User: Which surface of the target does this minibinder cover? The target is an anti-sigma factor antagonist from Negativicutes.

Target sequence: MAKEFLQKESTGPNGWTIWSVSGRIDMVTADAAYTTGEDIVLRNVKTVLDMTDMEYLSSAGLRVLLRLNKLAKKNGKVFTLTAPSGIVKSVLEDSGMDALFTIYASLEELD

Starting binder: SPEYTLSLVEQGSKADFREVLKQLFFYVAGWDDEQPFEYLVEELKNNEEKMLNLFRYLLKQFSEAQGISKEREEELFQKNLEGFDKFFEKVKNQ

Predicted starting complex, target first:
Amino acid sequence: MAKEFLQKESTGPNGWTIWSVSGRIDMVTADAAYTTGEDIVLRNVKTVLDMTDMEYLSSAGLRVLLRLNKLAKKNGKVFTLTAPSGIVKSVLEDSGMDALFTIYASLEELD
Amino acid sequence: SPEYTLSLVEQGSKADFREVLKQLFFYVAGWDDEQPFEYLVEELKNNEEKMLNLFRYLLKQFSEAQGISKEREEELFQKNLEGFDKFFEKVKNQ
């Protein structure tokens, strides 16, 4: 069963802010994802996108991640990814763009 | 622009492959900031397979968006392999 696109902000350990996204980041959801991600990244010192419940990442979704990565660096913030799996993990690895991000295997690995 | 990007890809070995790859990357990223592109090239300069996979991925995304058939996409890929080889050897030796 396909998961709905939902976003949640929560507090993680050691000063991390967790941005959890379920479902897909694609042409339909990219603007909403960027808007939420931008707000979270700018308000917090370090943000991790929790991809545990993400099922799909299109090229539009990759654009969102690239924009947020640039935004974070420009503003002295930390933006990272965690728990990509399945197709999402394959997209990051097959594109070679995983080299542009810090990616944790799970939320438990945040320091 | 997509028109400029397509014109570069169609030139094959006559085009500067660094510019071909860069314009494809800008298309996928949705804006023209060179810093992420330059970082990616530096990170992949010792991994020919991953660099070639990046080119194939970016060309695929561009082709799908422009309505380019898979058959023509493969032709464009093949046209640019000599340029890719020259580009990779140049960045590997930097």

Model: It covers a mostly helical surface, formed by target residues from Ser59 to Lys73 and from Val91 to Leu100. All structures and binding outcomes here are computed, not measured.

User: What does P36D do in the first trial?

Model: It outperforms the start in silico by a wide margin. In binder helix 3, Pro36 only grazes target Leu100, whereas Asp36 forms a salt bridge with target Lys70. The binder also shifts, bringing its Phe25 and Tyr39 onto target Leu66, so both charge pairing and new packing may contribute. This becomes the working design.

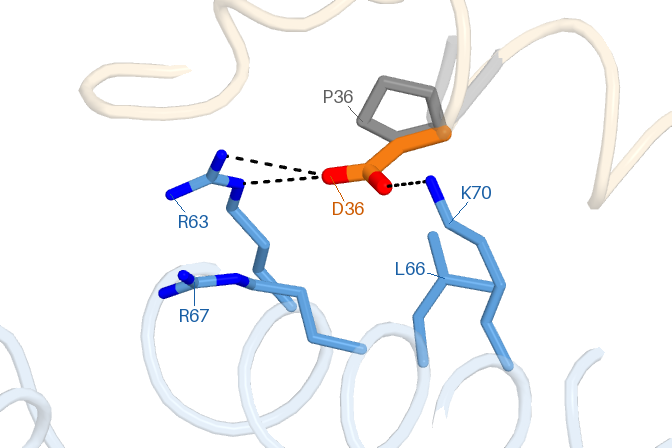
P36D near target Arg63, Leu66, Arg67 and Lys70, with the old binder overlaid on the new pose (old side chain gray, new orange, target blue). Each close-up shows one of several predicted models, with close polar atoms joined by dashes; the description keeps to bonds found in a majority of the models.

User: What about D33E?

Model: Predicted binding is essentially unchanged. The binder's loop residue Asp33 skims target Lys70, and Glu33 skims target Arg63. Neither acid engages firmly, and the substitution is not kept.

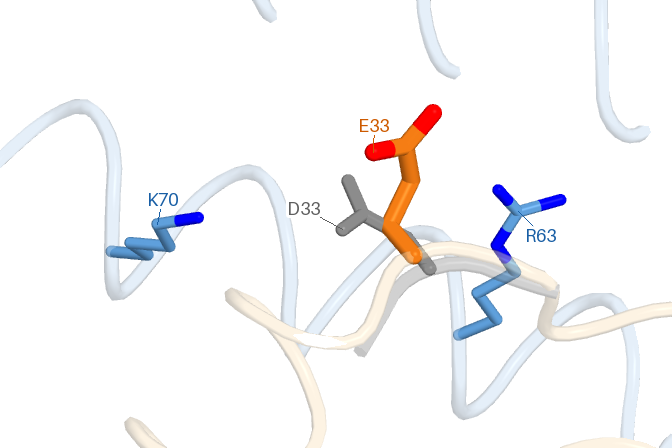
D33E with target Arg63 and Lys70.

User: And G30Q, in the same loop?

Model: It ranks about level with the working design, which stays. Binder Gly30 hardly reaches target Arg63, while Gln30 makes a backbone hydrogen bond to it, without evident benefit.

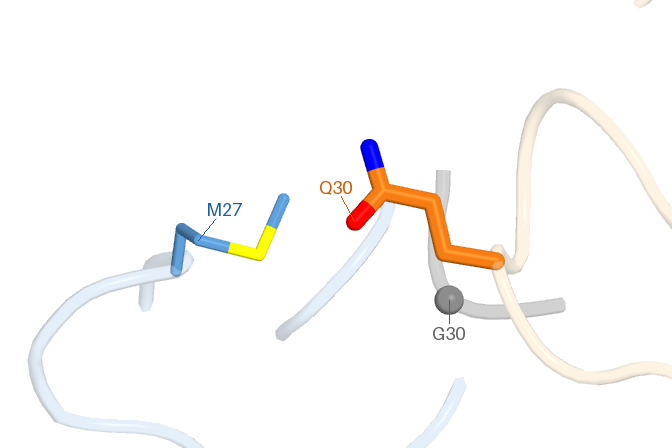
G30Q with target Met27.

User: How does L40E fare?

Model: It scores far below the working design. Leu40, in binder helix 3, rests against target Leu66, Met97 and Leu100. The variant cannot be placed reliably, so its contacts are unknown, but burying a charge in that hydrophobic patch is probably costly.

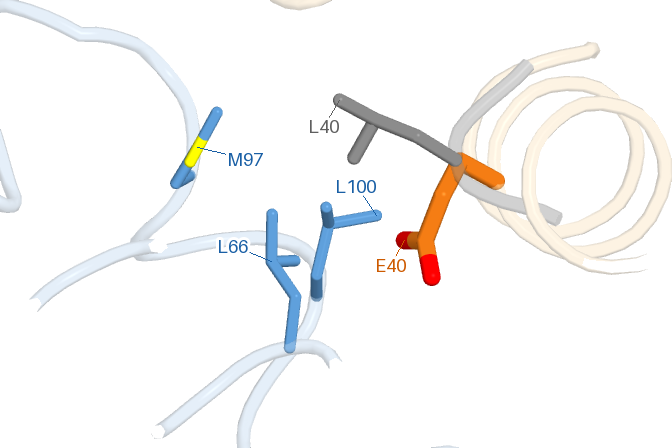
L40E with target Leu66, Met97 and Leu100.

User: What happens with E43R and K50R together?

Model: Predicted binding is sharply reduced. Binder Glu43 pairs with target Lys73 and lies against Leu100, whereas Arg43 only brushes target Ala99. In binder helix 4, Arg50 retains Lys50's salt bridge to target Asp98 but loses its packing there and on Gly96 and Ala99. The pose shifts too. Reversing the charge near the target lysine may hurt, though neither substitution is isolated.

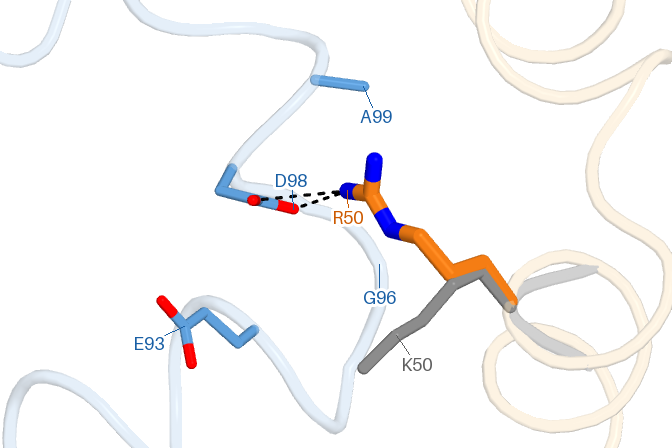
K50R with target Gly96, Asp98 and Ala99, the old binder overlaid on the new pose.

User: And D32A with Y39E?

Model: The pair ranks far worse. Binder position 32 has no stable target contact either way. Tyr39, in binder helix 3, spreads across target Leu66, Asn69, Lys70 and Lys73 and hydrogen-bonds to Asn69. Glu39 offers just a salt bridge to that Lys73, in a shifted pose, which seems a poor exchange for the ring's broad packing.

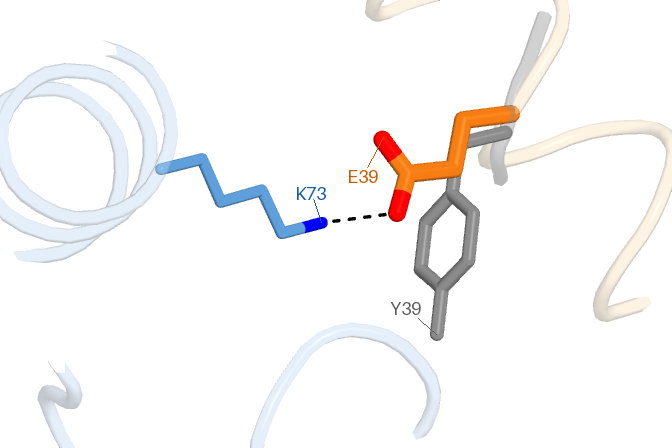
Y39E with target Lys73, the old binder overlaid on the new pose.

User: What do W31N and L40V do?

Model: They are computed to be strongly unfavorable together. Binder Trp31 leans on target Arg63, which Asn31 scarcely reaches. Binder Val40 keeps target Leu66 but loses Leu40's contacts with Met97 and Leu100. Both side chains shrink, so lost packing at either could be responsible.

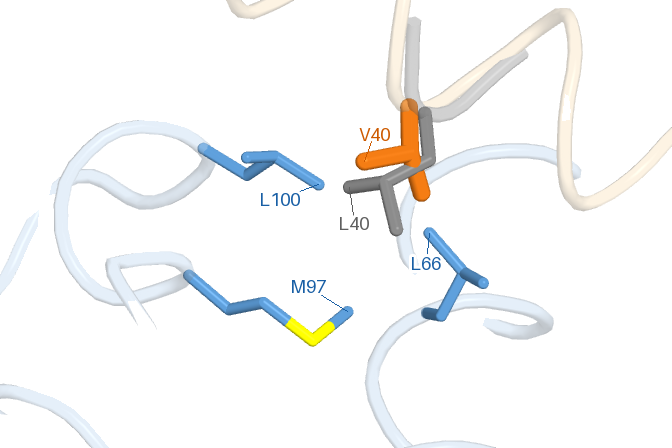
L40V with target Leu66, Met97 and Leu100.

User: How about F25V alone?

Model: It underperforms the working design in silico. Phe25, in binder helix 2, sits against target Leu66, while Val25 makes no lasting contact. Valine is also hydrophobic but is probably too short to reach.

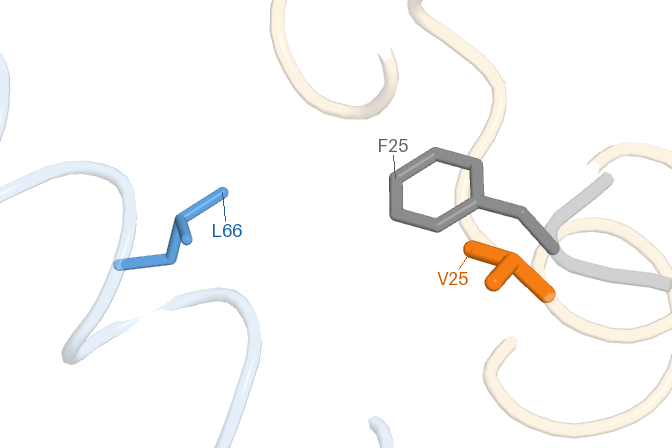
F25V with target Leu66.

User: What comes of D32Y with Q35Y?

Model: This variant ranks worse. Binder position 32 still has no steady partner, and position 35 only grazes target Lys70 before and after. Binder Leu40 loses target Met97, but that also happens in neutral trials, so the contacts leave the drop unexplained.

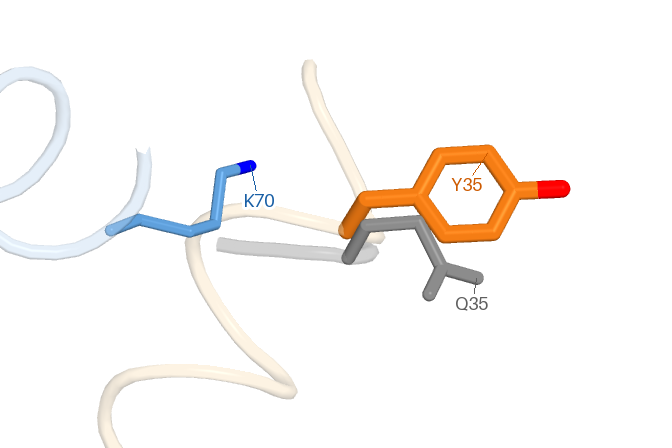
Q35Y with target Lys70.

User: And Q35D with E43D?

Model: Predicted binding is greatly reduced. Binder Asp35, like Gln35, is marginal to target Lys70. Binder Asp43 stays on target Leu100 but lacks Glu43's salt bridge to Lys73. The charge at 43 is the same, which suggests that the acid's length matters.

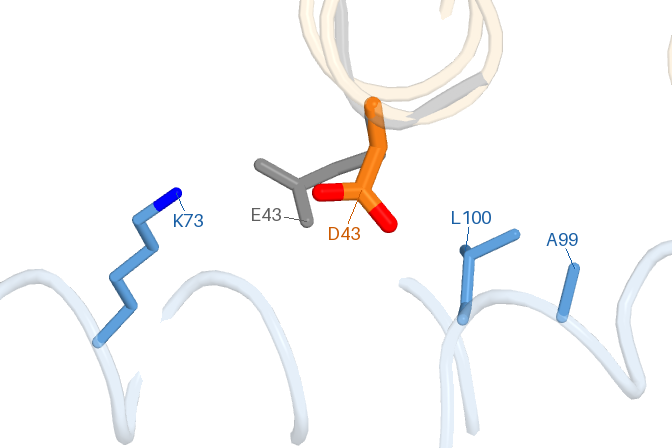
E43D with target Lys73, Ala99 and Leu100.

User: What if E43D comes with Y39S?

Model: That scores far below the working design, and no dependable pose emerges. Serine removes the binder ring that covers target Leu66, Asn69, Lys70 and Lys73, and aspartate shortens the acid paired with Lys73. Both losses plausibly matter, but the new contacts are uncertain.

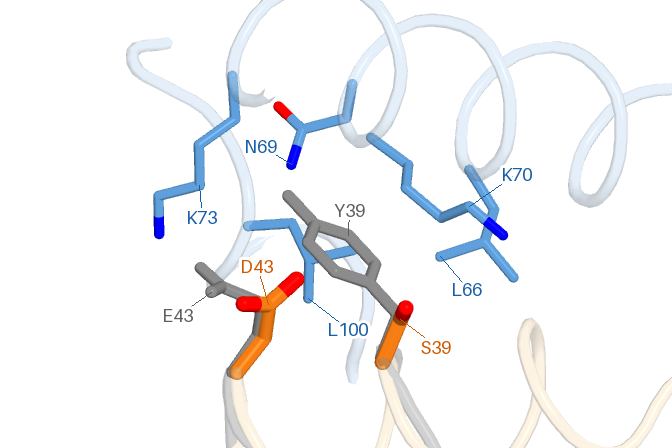
Y39S and E43D overlaid on the earlier pose, with target Leu66, Asn69, Lys70, Lys73 and Leu100.

User: And E43D with D36N?

Model: This pair also ranks far worse. The binder's salt bridges to target Lys70 and Lys73 disappear and the pose moves, leaving binder Asn36 on target Leu100 and binder Asp43 on target Ala99. The charge pairs may help hold helix 3 in position.

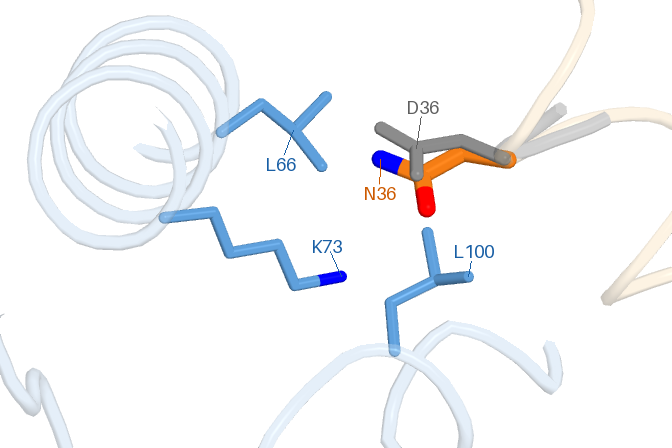
D36N with target Leu66, Lys73 and Leu100, the old binder overlaid on the new pose.

User: What does D36W do by itself?

Model: It is computed to be highly unfavorable. Binder Trp36 meets target Asn69 in place of the salt bridge to Lys70. Binder Tyr39 also loses its hydrogen bond to that asparagine and its packing against target Leu66 and Lys70, so the bulky indole appears to displace its neighbour.

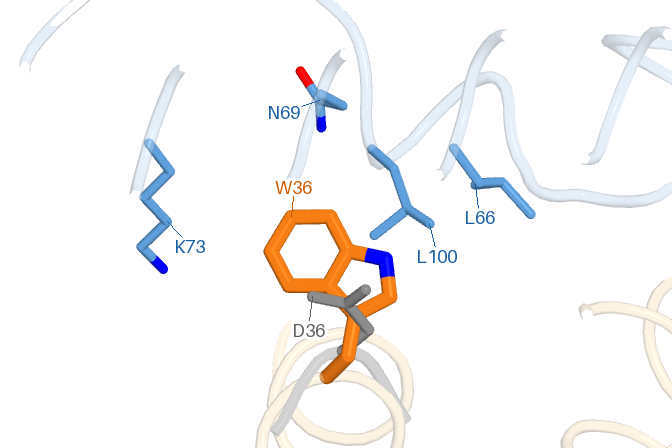
D36W with target Leu66, Asn69 and Lys73, the old binder overlaid on the new pose.

User: How do L44A and L54R fare?

Model: They underperform heavily in silico. Binder Leu44 contacts target Leu100, which Ala44 does not hold. Binder Leu54 lightly touches target Ser95 and Met97, while Arg54 meets target Gly96 and pairs with Asp98. The pose shifts and binder Asp36 loses target Lys70, so the new salt bridge apparently cannot repay the losses.

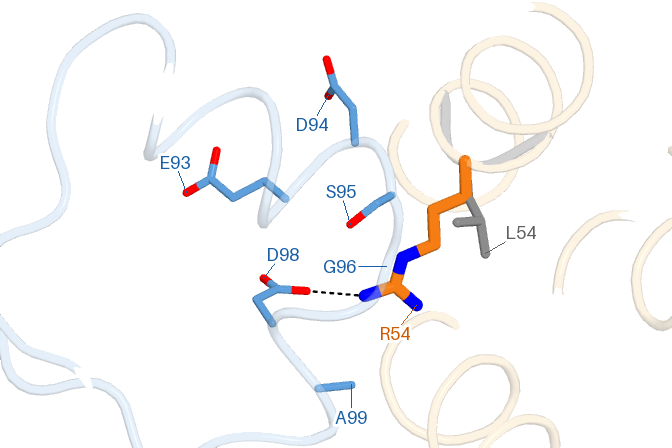
L54R with target Ser95, Gly96 and Asp98, the old binder overlaid on the new pose.

User: What about A29L with W31D?

Model: Predicted binding is improved. In binder helix 2, Ala29 has no stable contact, but Leu29 lies against target Arg63. Binder Asp31 keeps Trp31's packing on that arginine and adds a salt bridge. Arginine has a hydrocarbon stem and a charged tip, so a leucine and an acid may suit it jointly, though their contributions cannot be separated. Both join P36D in the working design.

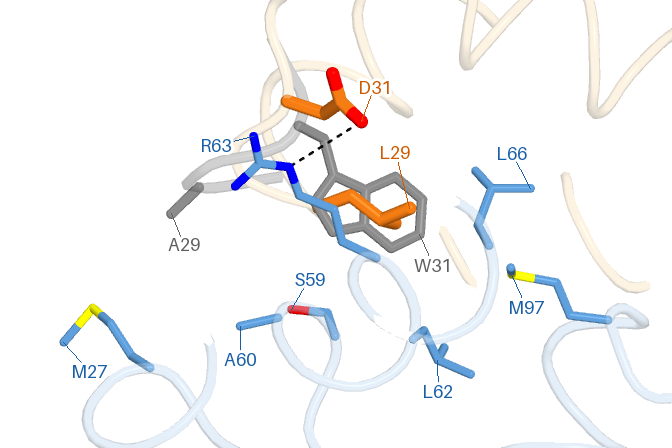
A29L and W31D with target Ser59, Leu62, Arg63 and Leu66.

User: From there, what do D36L and Y39H do?

Model: They score about the same as the new working design and are not kept. Binder Leu36 trades the salt bridge for packing against target Leu66, Arg67 and Lys70. Binder His39 covers less than tyrosine but retains target Lys70 and the hydrogen bond to Asn69. New packing may offset the lost charge pair.

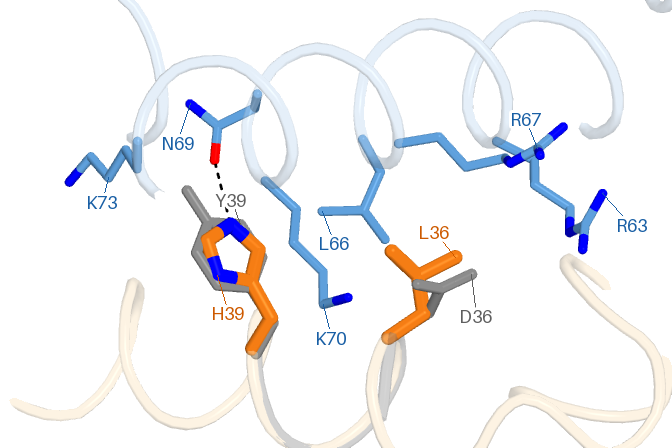
D36L and Y39H with target Leu66, Arg67, Asn69 and Lys70.

User: And G30N with Y39F?

Model: Predicted binding is about unchanged, so the working design stands. Binder Asn30 makes a backbone hydrogen bond to target Arg63, which Gly30 only skims, and binder Asp31 switches its salt bridge to target Arg67. Binder Phe39 preserves tyrosine's packing without the hydrogen bond to target Asn69, suggesting that the ring matters more than the hydroxyl.

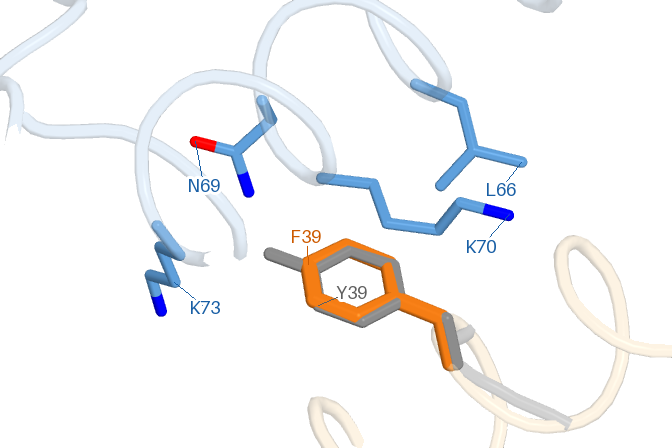
Y39F with target Leu66, Asn69, Lys70 and Lys73.

User: What happens with D36T and L44F?

Model: The variant ranks far worse. Binder Thr36 touches target Leu66 and replaces the salt bridge to Lys70 with a hydrogen bond. Binder Phe44 keeps Leu44's contact with target Leu100 and adds Gly96, while binder Tyr39 loses its packing on target Asn69. The lost charge or the added bulk could be at fault.

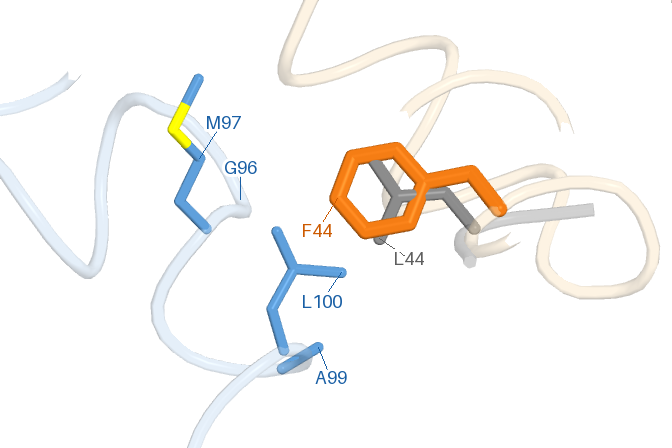
L44F with target Gly96, Met97, Ala99 and Leu100.

User: Which design ranks highest overall?

Model: The one carrying A29L, W31D and P36D. It scores far above the start, and its interface is predicted with confidence.

Its sequence: SPEYTLSLVEQGSKADFREVLKQLFFYVLGDDDEQDFEYLVEELKNNEEKMLNLFRYLLKQFSEAQGISKEREEELFQKNLEGFDKFFEKVKNQ

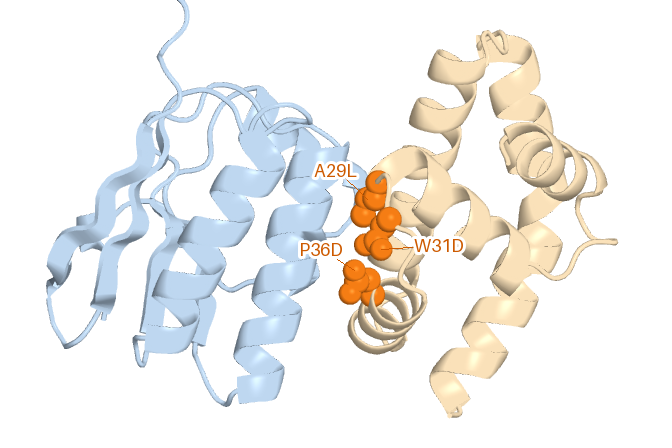
The whole final complex, with the target pale blue, the binder pale orange and side chains that differ from the start as orange spheres.

User: So what does this target want from a binder?

Model: The predictions favor a hydrophobic centre edged with complementary charges. Binder Phe25, Leu40 and Leu44 cover target Leu66, Met97 and Leu100, with binder Tyr57 against target Leu62, Asp94 and Ser95. Binder position 39 suits an aromatic ring: tyrosine, or phenylalanine or histidine in the pairs tried.

At the edge, they favor binder Leu29 with Asp31 at target Arg63, binder Glu43 at target Lys73 and binder Asp36 at target Lys70, although leucine at 36 is tolerated alongside His39. Binder Lys50 pairs with target Asp98.

They disfavor a charge at binder position 40, a small side chain at 25 and tryptophan at 36. Paired substitutions also argue, less directly, against removing the ring at 39, shortening or reversing the acid at 43, and resizing the leucines at 40 and 44.